# Reading a minibinder's interface with curved DNA-binding protein

The starting design is a helical minibinder of 93 residues that lays its first helix against curved DNA-binding protein from Novosphingobium.

The target, possibly one domain of the full protein: MQDEGDFIDYYQLLQVNAGCDVEVISLSYRHLAKKYHPDHPKTANAALFKQIVEAYNVLKRPDKRAEYDVVYQANVGSPTAHQRLDIGIDEKVALSDAEMQRNILLLLYKRRRSSALDCGVYGFHIQTSFGLCDDLLDFHIWYLKAKGFINMNEQGMLVITVEGIDHVISLHQPRPSEKYLMAPASDRDS

The starting binder: SSERQVEAILQAVWLAQRAAKKGDKEGAERYANRVLRLIPELVGDPELVKELGERLKNFLNSPAVYNLPSRIRFLRRVQKALEKAVAKKEAAQ

Co-folded model of the target and the binder:
Amino acid sequence: MQDEGDFIDYYQLLQVNAGCDVEVISLSYRHLAKKYHPDHPKTANAALFKQIVEAYNVLKRPDKRAEYDVVYQANVGSPTAHQRLDIGIDEKVALSDAEMQRNILLLLYKRRRSSALDCGVYGFHIQTSFGLCDDLLDFHIWYLKAKGFINMNEQGMLVITVEGIDHVISLHQPRPSEKYLMAPASDRDS
Amino acid sequence: SSERQVEAILQAVWLAQRAAKKGDKEGAERYANRVLRLIPELVGDPELVKELGERLKNFLNSPAVYNLPSRIRFLRRVQKALEKAVAKKEAAQ
Repeated sequence: MQDEGDFIDYYQLLQVNAGCDVEVISLSYRHLAKKYHPDHPKTANAALFKQIVEAYNVLKRPDKRAEYDVVYQANVGSPTAHQRLDIGIDEKVALSDAEMQRNILLLLYKRRRSSALDCGVYGFHIQTSFGLCDDLLDFHIWYLKAKGFINMNEQGMLVITVEGIDHVISLHQPRPSEKYLMAPASDRDS
Repeated sequence: SSERQVEAILQAVWLAQRAAKKGDKEGAERYANRVLRLIPELVGDPELVKELGERLKNFLNSPAVYNLPSRIRFLRRVQKALEKAVAKKEAAQ
């Protein structure tokens, strides 16, 4: 009988996207290995270092990575291995970041629209909903705050601003059939 | 609301872990104490206890806490506090 708890997400451990090339994996590995190396004066972590090394040893080899990706797909869903666009890794990362930021704003928009008196969302909820590591969460929250699209309320919840709502509306034009499904009943009459 | 009670505990757990990662020991302890104060208020509702237990298990299995011993130790402390409060409530019945 298989134990459900044995899977390790090597891509998350190395803080890289599952679809990235091996050069990105190597760069992230070198950064993380240096940070958590047992000799590091402040951030040494031998247990984490060992697992970072294990993840790299699997992902750096195409044959081992292919075997791991079968297990990865079964546990966390398919990476976008069949993208048709022949774009560079930096452009692909920027498009993924933009999509993530739109999704975060959409979640906050839906919350605010559905509950005027309790309109915030806790940061842990965003992190767990989108599977973000700490660094990516911090990047997106920093960016969205800097753009003025979100604020933090007195309870420590993230709340979308008017500017954030306008941004979501300008980007997300529902198809006619989806528009029908997304509009709340109270939105029609004014 | 009931869901906001569980969410407030999970947020405090989350804040404690992030403060500890940043080396903010005073903040981490402040959030940890908030968790421990809130847990007894929850144990009167078996559904909320069950939800909190499952959500804490998700944190323990999360890649974000994997191989970070201080995070694992803190989450284990929170789990033990929940189990203790449940056992105390059951003994009173």

Along helix 1, the binder's Glu7, Leu10, Gln11 and Trp14 gather around the target's Phe124, joined by Phe59 from helix 3. Salt bridges flank this patch. At one end, binder Arg4 pairs with target Asp118. At the other, binder Arg18, Lys21 and Arg71 meet target Asp134, and Arg18 also reaches Asp138.

Every structure here is predicted, and every binding outcome is inferred from those predictions without measurement. Each candidate is built from and compared with the best design so far, called the parent sequence.

## Arg4→Glu, Leu10→Arg and Leu68→Phe

Together, Arg4→Glu, Leu10→Arg and Leu68→Phe are expected to reduce affinity sharply. The candidate cannot be placed reliably on the target, so only the old contacts offer clues. Glutamate would put a negative charge beside target Asp118, and arginine would replace a nonpolar contact with Phe124. Leu68, on binder helix 4, has no consistent partner to lose.

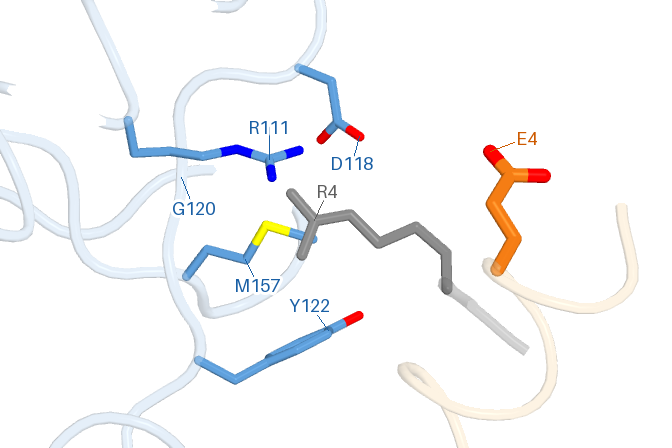
Arg4→Glu laid onto the parent's pose, with the old side chain gray, the new one orange, and target Arg111, Asp118, Gly120, Tyr122 and Met157 blue. Dashes in these pictures mark polar contacts in a single prediction; only those that persist from model to model count as bonds in the text.

## Trp14→Tyr

Predicted affinity falls steeply with Trp14→Tyr. Tryptophan lies against the target's Gly123, Phe124 and Leu137 and hydrogen bonds to Gln127, whereas tyrosine keeps only Phe124. The binder also shifts and loses its Arg71 salt bridge. A single aromatic ring seems too small to span this surface.

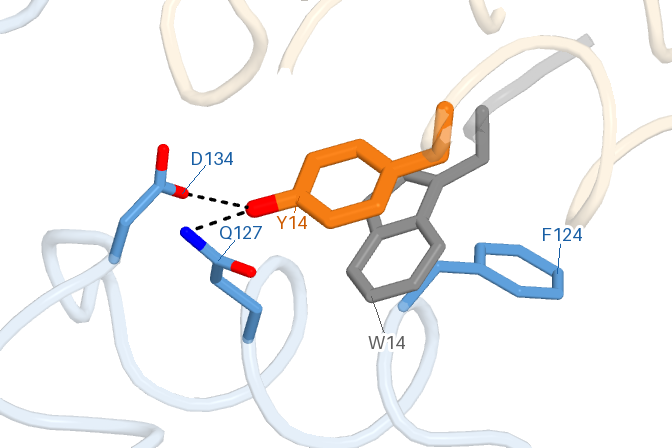
Trp14→Tyr in the new pose, with target Phe124, Gln127 and Asp134.

## Glu7→Met

The Glu7→Met candidate is expected to be a weaker binder. Methionine still touches target Tyr122 and Phe124 and adds His125, while binder Gln11 gains a hydrogen bond to the backbone of target Gln155. But as the pose shifts, binder Arg4 loses its hydrogen bond to the target's Gly120 backbone and its contact with Met157. Those losses may outweigh the gains.

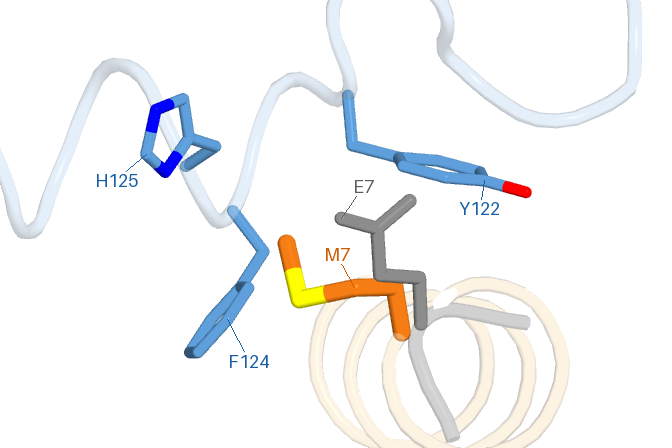
Glu7→Met in the new pose, with target Tyr122, Phe124 and His125.

## Arg4→Gln, Lys21→Ala and Leu68→Met

Combining Arg4→Gln, Lys21→Ala and Leu68→Met lowers predicted affinity. None of the new side chains holds a lasting contact, so salt bridges disappear from both ends of helix 1. The binder moves, bringing its Pro63 against target Gly131 and drawing its Glu7 off Phe124. Lost charge pairing is a plausible cause, though the mutations' effects cannot be separated.

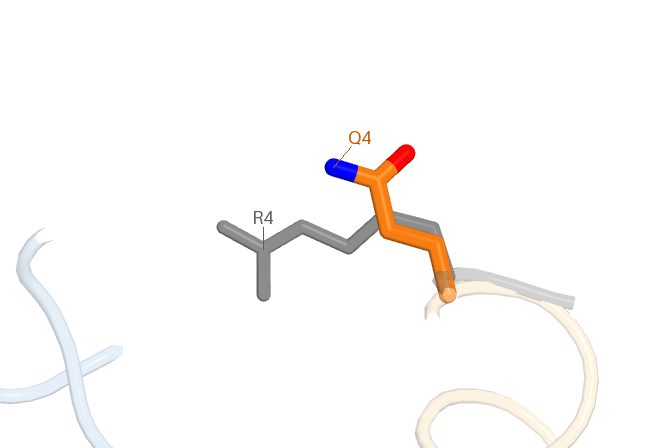
Arg4→Gln in the new pose, with no target residue near enough to draw.

## Gln11→His

Gln11→His leaves predicted affinity about where it was. Histidine preserves the packing against target Tyr122 and Phe124 but gives up the hydrogen bond to Phe124's backbone. In the adjusted pose, binder Glu7 hydrogen bonds to target His125, and binder Arg18 settles against Asp134 as Arg71 lets go of it. These trades may cancel out, and the parent sequence keeps glutamine.

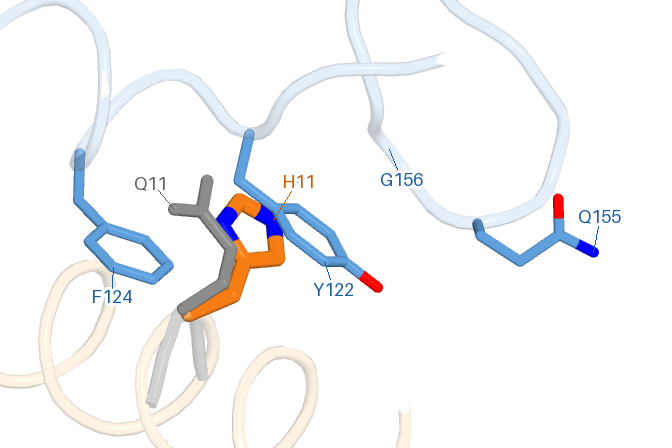
Gln11→His in the new pose, with target Tyr122, Phe124, Gln155 and Gly156.

## Lys21→Asn, Leu36→Ala and Lys57→Gln

Together, Lys21→Asn, Leu36→Ala and Lys57→Gln are expected to enhance affinity. Asn21 offers target Asp134 a hydrogen bond in place of a salt bridge. With two binder arginines already there, a third positive charge may be unnecessary. Positions 36 and 57, on helices 2 and 3, make no regular target contact before or after, but could contribute indirectly. All three mutations carry forward into the new parent sequence.

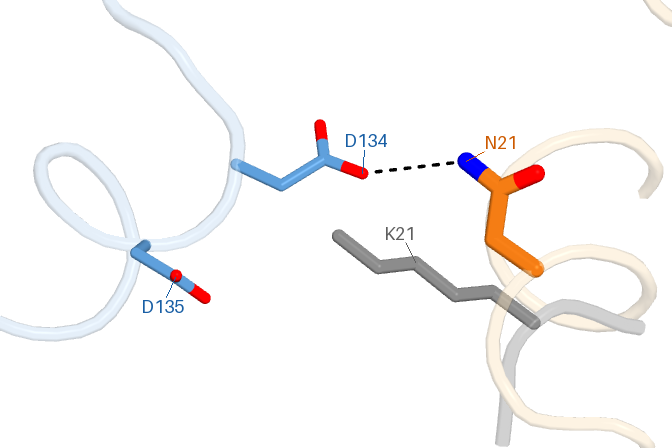
Lys21→Asn with target Asp134 and Asp135.

## Arg4→Phe, Trp14→Ser and Ala64→Met

With Arg4→Phe, Trp14→Ser and Ala64→Met, the candidate is expected to be a much weaker binder. No dependable pose emerges. Phenylalanine cannot form arginine's salt bridge to target Asp118, and serine is probably far too small to stand in for tryptophan. Ala64, in a binder loop, only grazes target Gln127 and Leu132, and methionine's effect there is unknown.

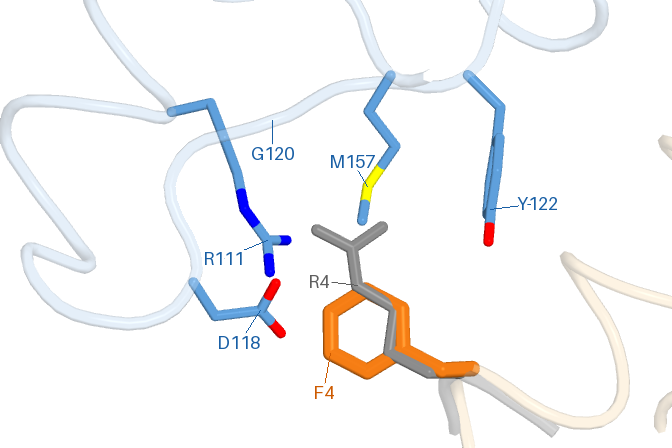
Arg4→Phe laid onto the parent's pose, with target Arg111, Asp118, Gly120, Tyr122 and Met157.

## Glu7→Ile, Ala8→Met and Trp14→Val

Predicted affinity drops far below the parent's with Glu7→Ile, Ala8→Met and Trp14→Val. In the parent, Glu7 rests on target Tyr122 and Phe124, and Ala8 just brushes Tyr122. Nonpolar replacements might seem suited to those rings, yet the model finds no convincing placement. Given the tyrosine result, losing Trp14 is a likely contributor.

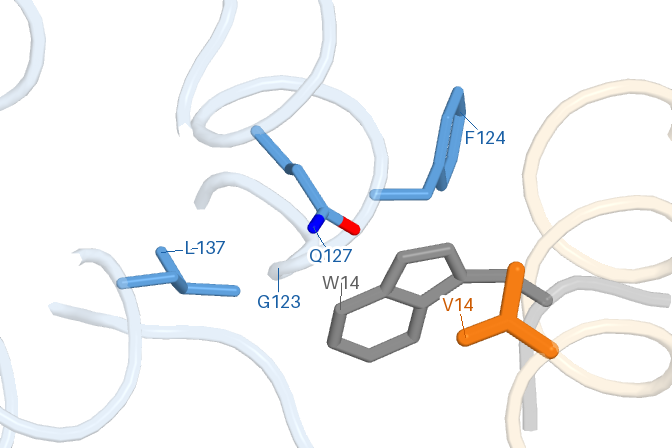
Trp14→Val laid onto the parent's pose, with target Gly123, Phe124, Gln127 and Leu137.

## Arg4→Phe, Arg18→Leu and Arg55→Pro

The combination of Arg4→Phe, Arg18→Leu and Arg55→Pro is expected to reduce affinity greatly. Its pose is uncertain, but the first two mutations remove charges that pair with target Asp118, Asp134 and Asp138. Binder Arg55 only skims target Phe124 and His125, although proline there could distort helix 3.

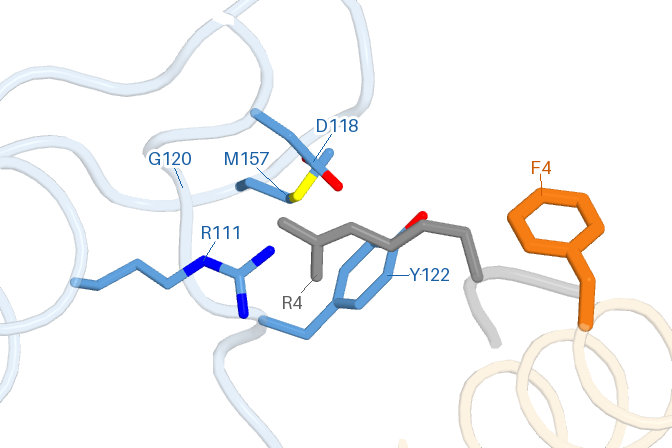
Arg4→Phe from this candidate on the parent's pose, near target Arg111, Asp118, Gly120, Tyr122 and Met157.

## Arg4→Leu

On its own, Arg4→Leu causes a large fall in predicted affinity. Leucine retains a faint contact with target Met157, but neither the Asp118 salt bridge nor the Gly120 hydrogen bond. The binder shifts, and its Gln11 loses the bond to Phe124's backbone. Arginine's reach and polar tip appear to secure this end of the helix, despite the like charge of target Arg111 nearby.

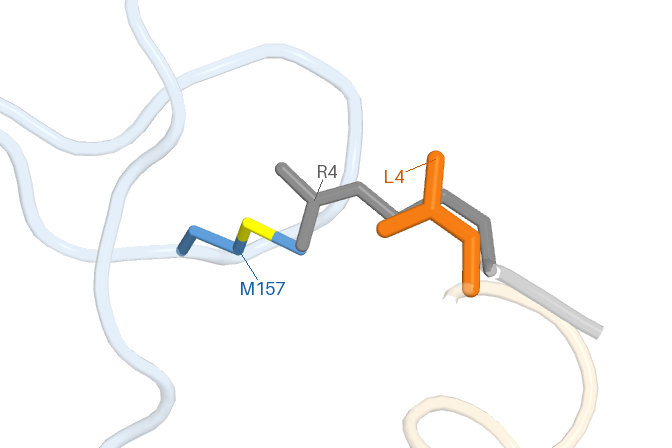
Arg4→Leu in the new pose, with target Met157.

## Ile9→Val, Gln11→Glu and Arg34→Glu

A candidate carrying Ile9→Val, Gln11→Glu and Arg34→Glu is expected to be a far weaker binder. Glu11 keeps the backbone hydrogen bond and the Tyr122 contact but stops packing against target Phe124, while binder Arg18 gains packing on Asp134. Positions 9 and 34, in helices 1 and 2, have no stable target partner either way. These modest contact changes do not explain so large a drop.

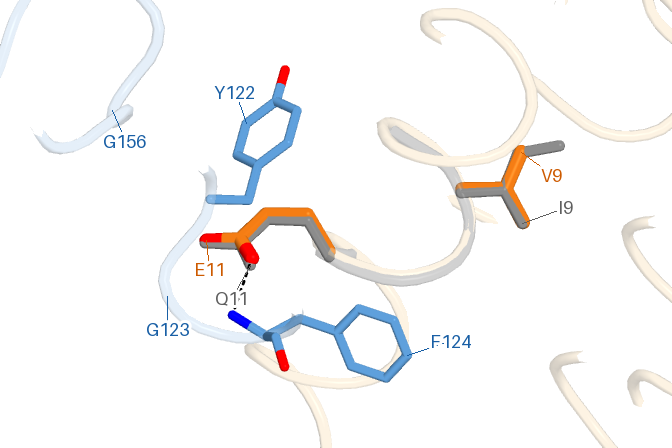
Gln11→Glu and Ile9→Val in the new pose, with target Tyr122, Gly123, Phe124 and Gly156.

## Trp14→Glu, Arg55→Ser and Arg71→Lys

Predicted affinity falls heavily with Trp14→Glu, Arg55→Ser and Arg71→Lys. The pose is too doubtful to read new contacts. Lysine preserves the charge at binder position 71, and Arg55 has little contact to lose. Suspicion therefore rests mostly on position 14, where a small acid replaces the broad ring covering target Phe124 and Leu137.

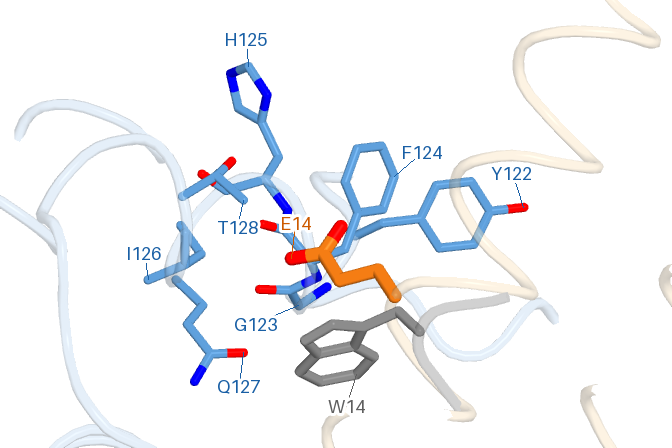
Trp14→Glu laid onto the parent's pose, with target residues Tyr122 through Thr128.

## Leu10→Lys, Phe59→Tyr and Ala64→Glu

Leu10→Lys, Phe59→Tyr and Ala64→Glu are jointly expected to reduce affinity by a wide margin. Lys10 still touches target Phe124, but brings a charge toward a nonpolar patch. Tyr59 loses phenylalanine's contacts with target Phe124 and Thr128, Glu64 finds no lasting partner, and the shifted binder loses its Arg71 salt bridge. Several of these changes may share the blame.

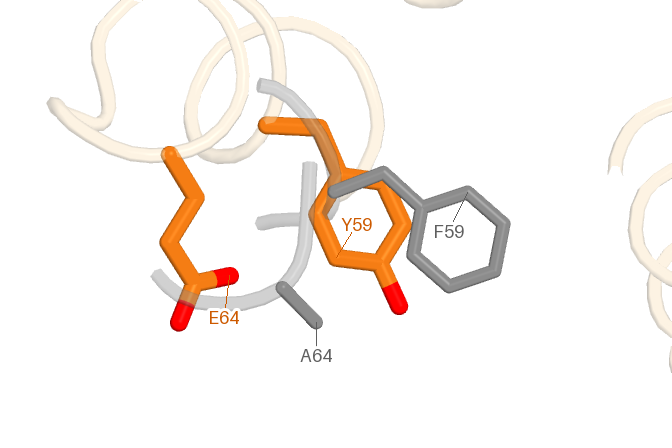
Ala64→Glu and Phe59→Tyr in the new pose, with no target residue close enough to show.

## Leu10→Trp

Leu10→Trp is expected to make little difference to affinity. The larger side chain keeps target Phe124 and also reaches His125, with the binder adopting a different pose. Position 10 seems to tolerate extra nonpolar bulk without profiting from it, and leucine stays in the parent sequence.

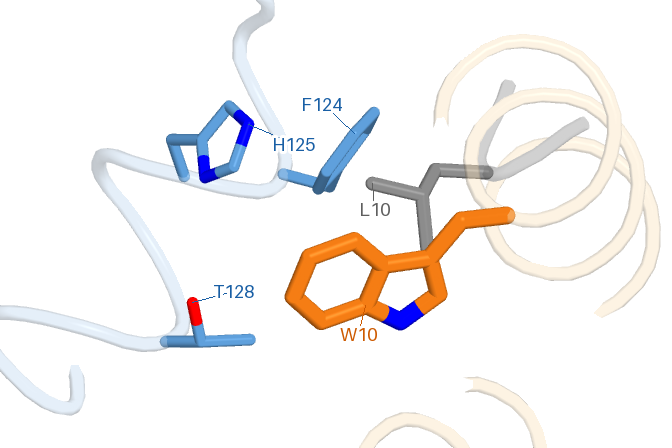
Leu10→Trp in the new pose, with target Phe124, His125 and Thr128.

## Ala64→Tyr

Predicted affinity rises steeply with Ala64→Tyr. Alanine lightly touches target Gln127 and Leu132, while tyrosine makes no persistent target contact, so its own contacts do not explain the gain. The benefit may come from a shift in pose. Binder Gln11 adds a hydrogen bond to the target's Gly123 backbone, and binder Arg18 and Leu68 settle against Asp134 and Gln127 respectively, although Phe59 leaves Phe124. The mutation joins the parent sequence.

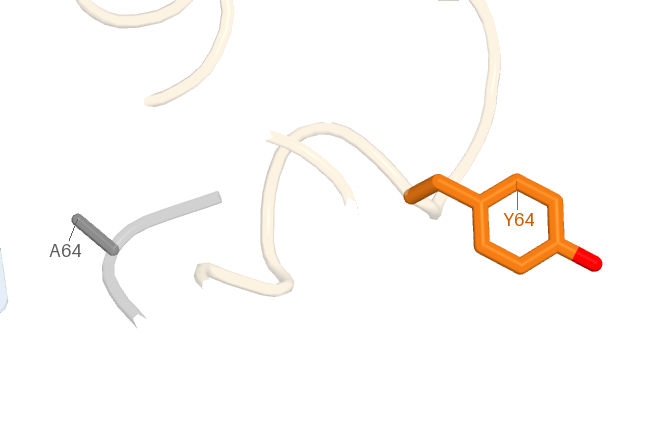
Ala64→Tyr in the new pose, with no target residue within drawing range.

## What this target wants from a binder

The best design overall carries Lys21→Asn, Leu36→Ala, Lys57→Gln and Ala64→Tyr. It is expected to be a much stronger binder than the start, and its interface is modelled with confidence.

Its sequence: SSERQVEAILQAVWLAQRAANKGDKEGAERYANRVARLIPELVGDPELVKELGERLQNFLNSPYVYNLPSRIRFLRRVQKALEKAVAKKEAAQ

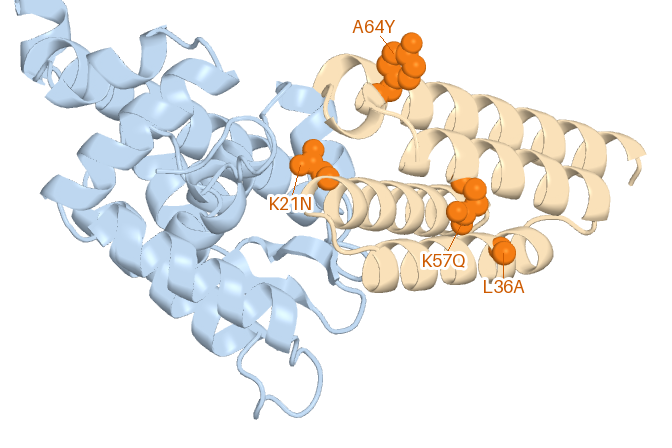
The final complex, with the target pale blue, the binder pale orange and side chains that differ from the start as orange spheres.

The predictions most clearly favor two binder anchors, each tested by a single mutation. Position 4 calls for arginine, which engages the target's Asp118, Gly120 and Met157. Position 14 calls for tryptophan, which covers Gly123, Phe124 and Leu137 while hydrogen bonding to Gln127.

Between them, the favored design packs Glu7, Leu10 and Gln11 around the target's aromatic patch, with tryptophan tolerated at 10 and histidine at 11. Its Arg18 and Arg71 face the acidic patch around target Asp134, though neither is tested alone. On helix 4, Leu68 and Ile72 add nonpolar contacts with target Gln127 and Thr128, in a pose that Tyr64 appears to encourage indirectly.

The predictions argue against shrinking Trp14, replacing Arg4 or putting methionine at position 7. New charges at positions 10 and 11 also fare poorly, though only combinations test them. An added contact is no guarantee of higher predicted affinity, so judge each mutation by what happens across the whole interface.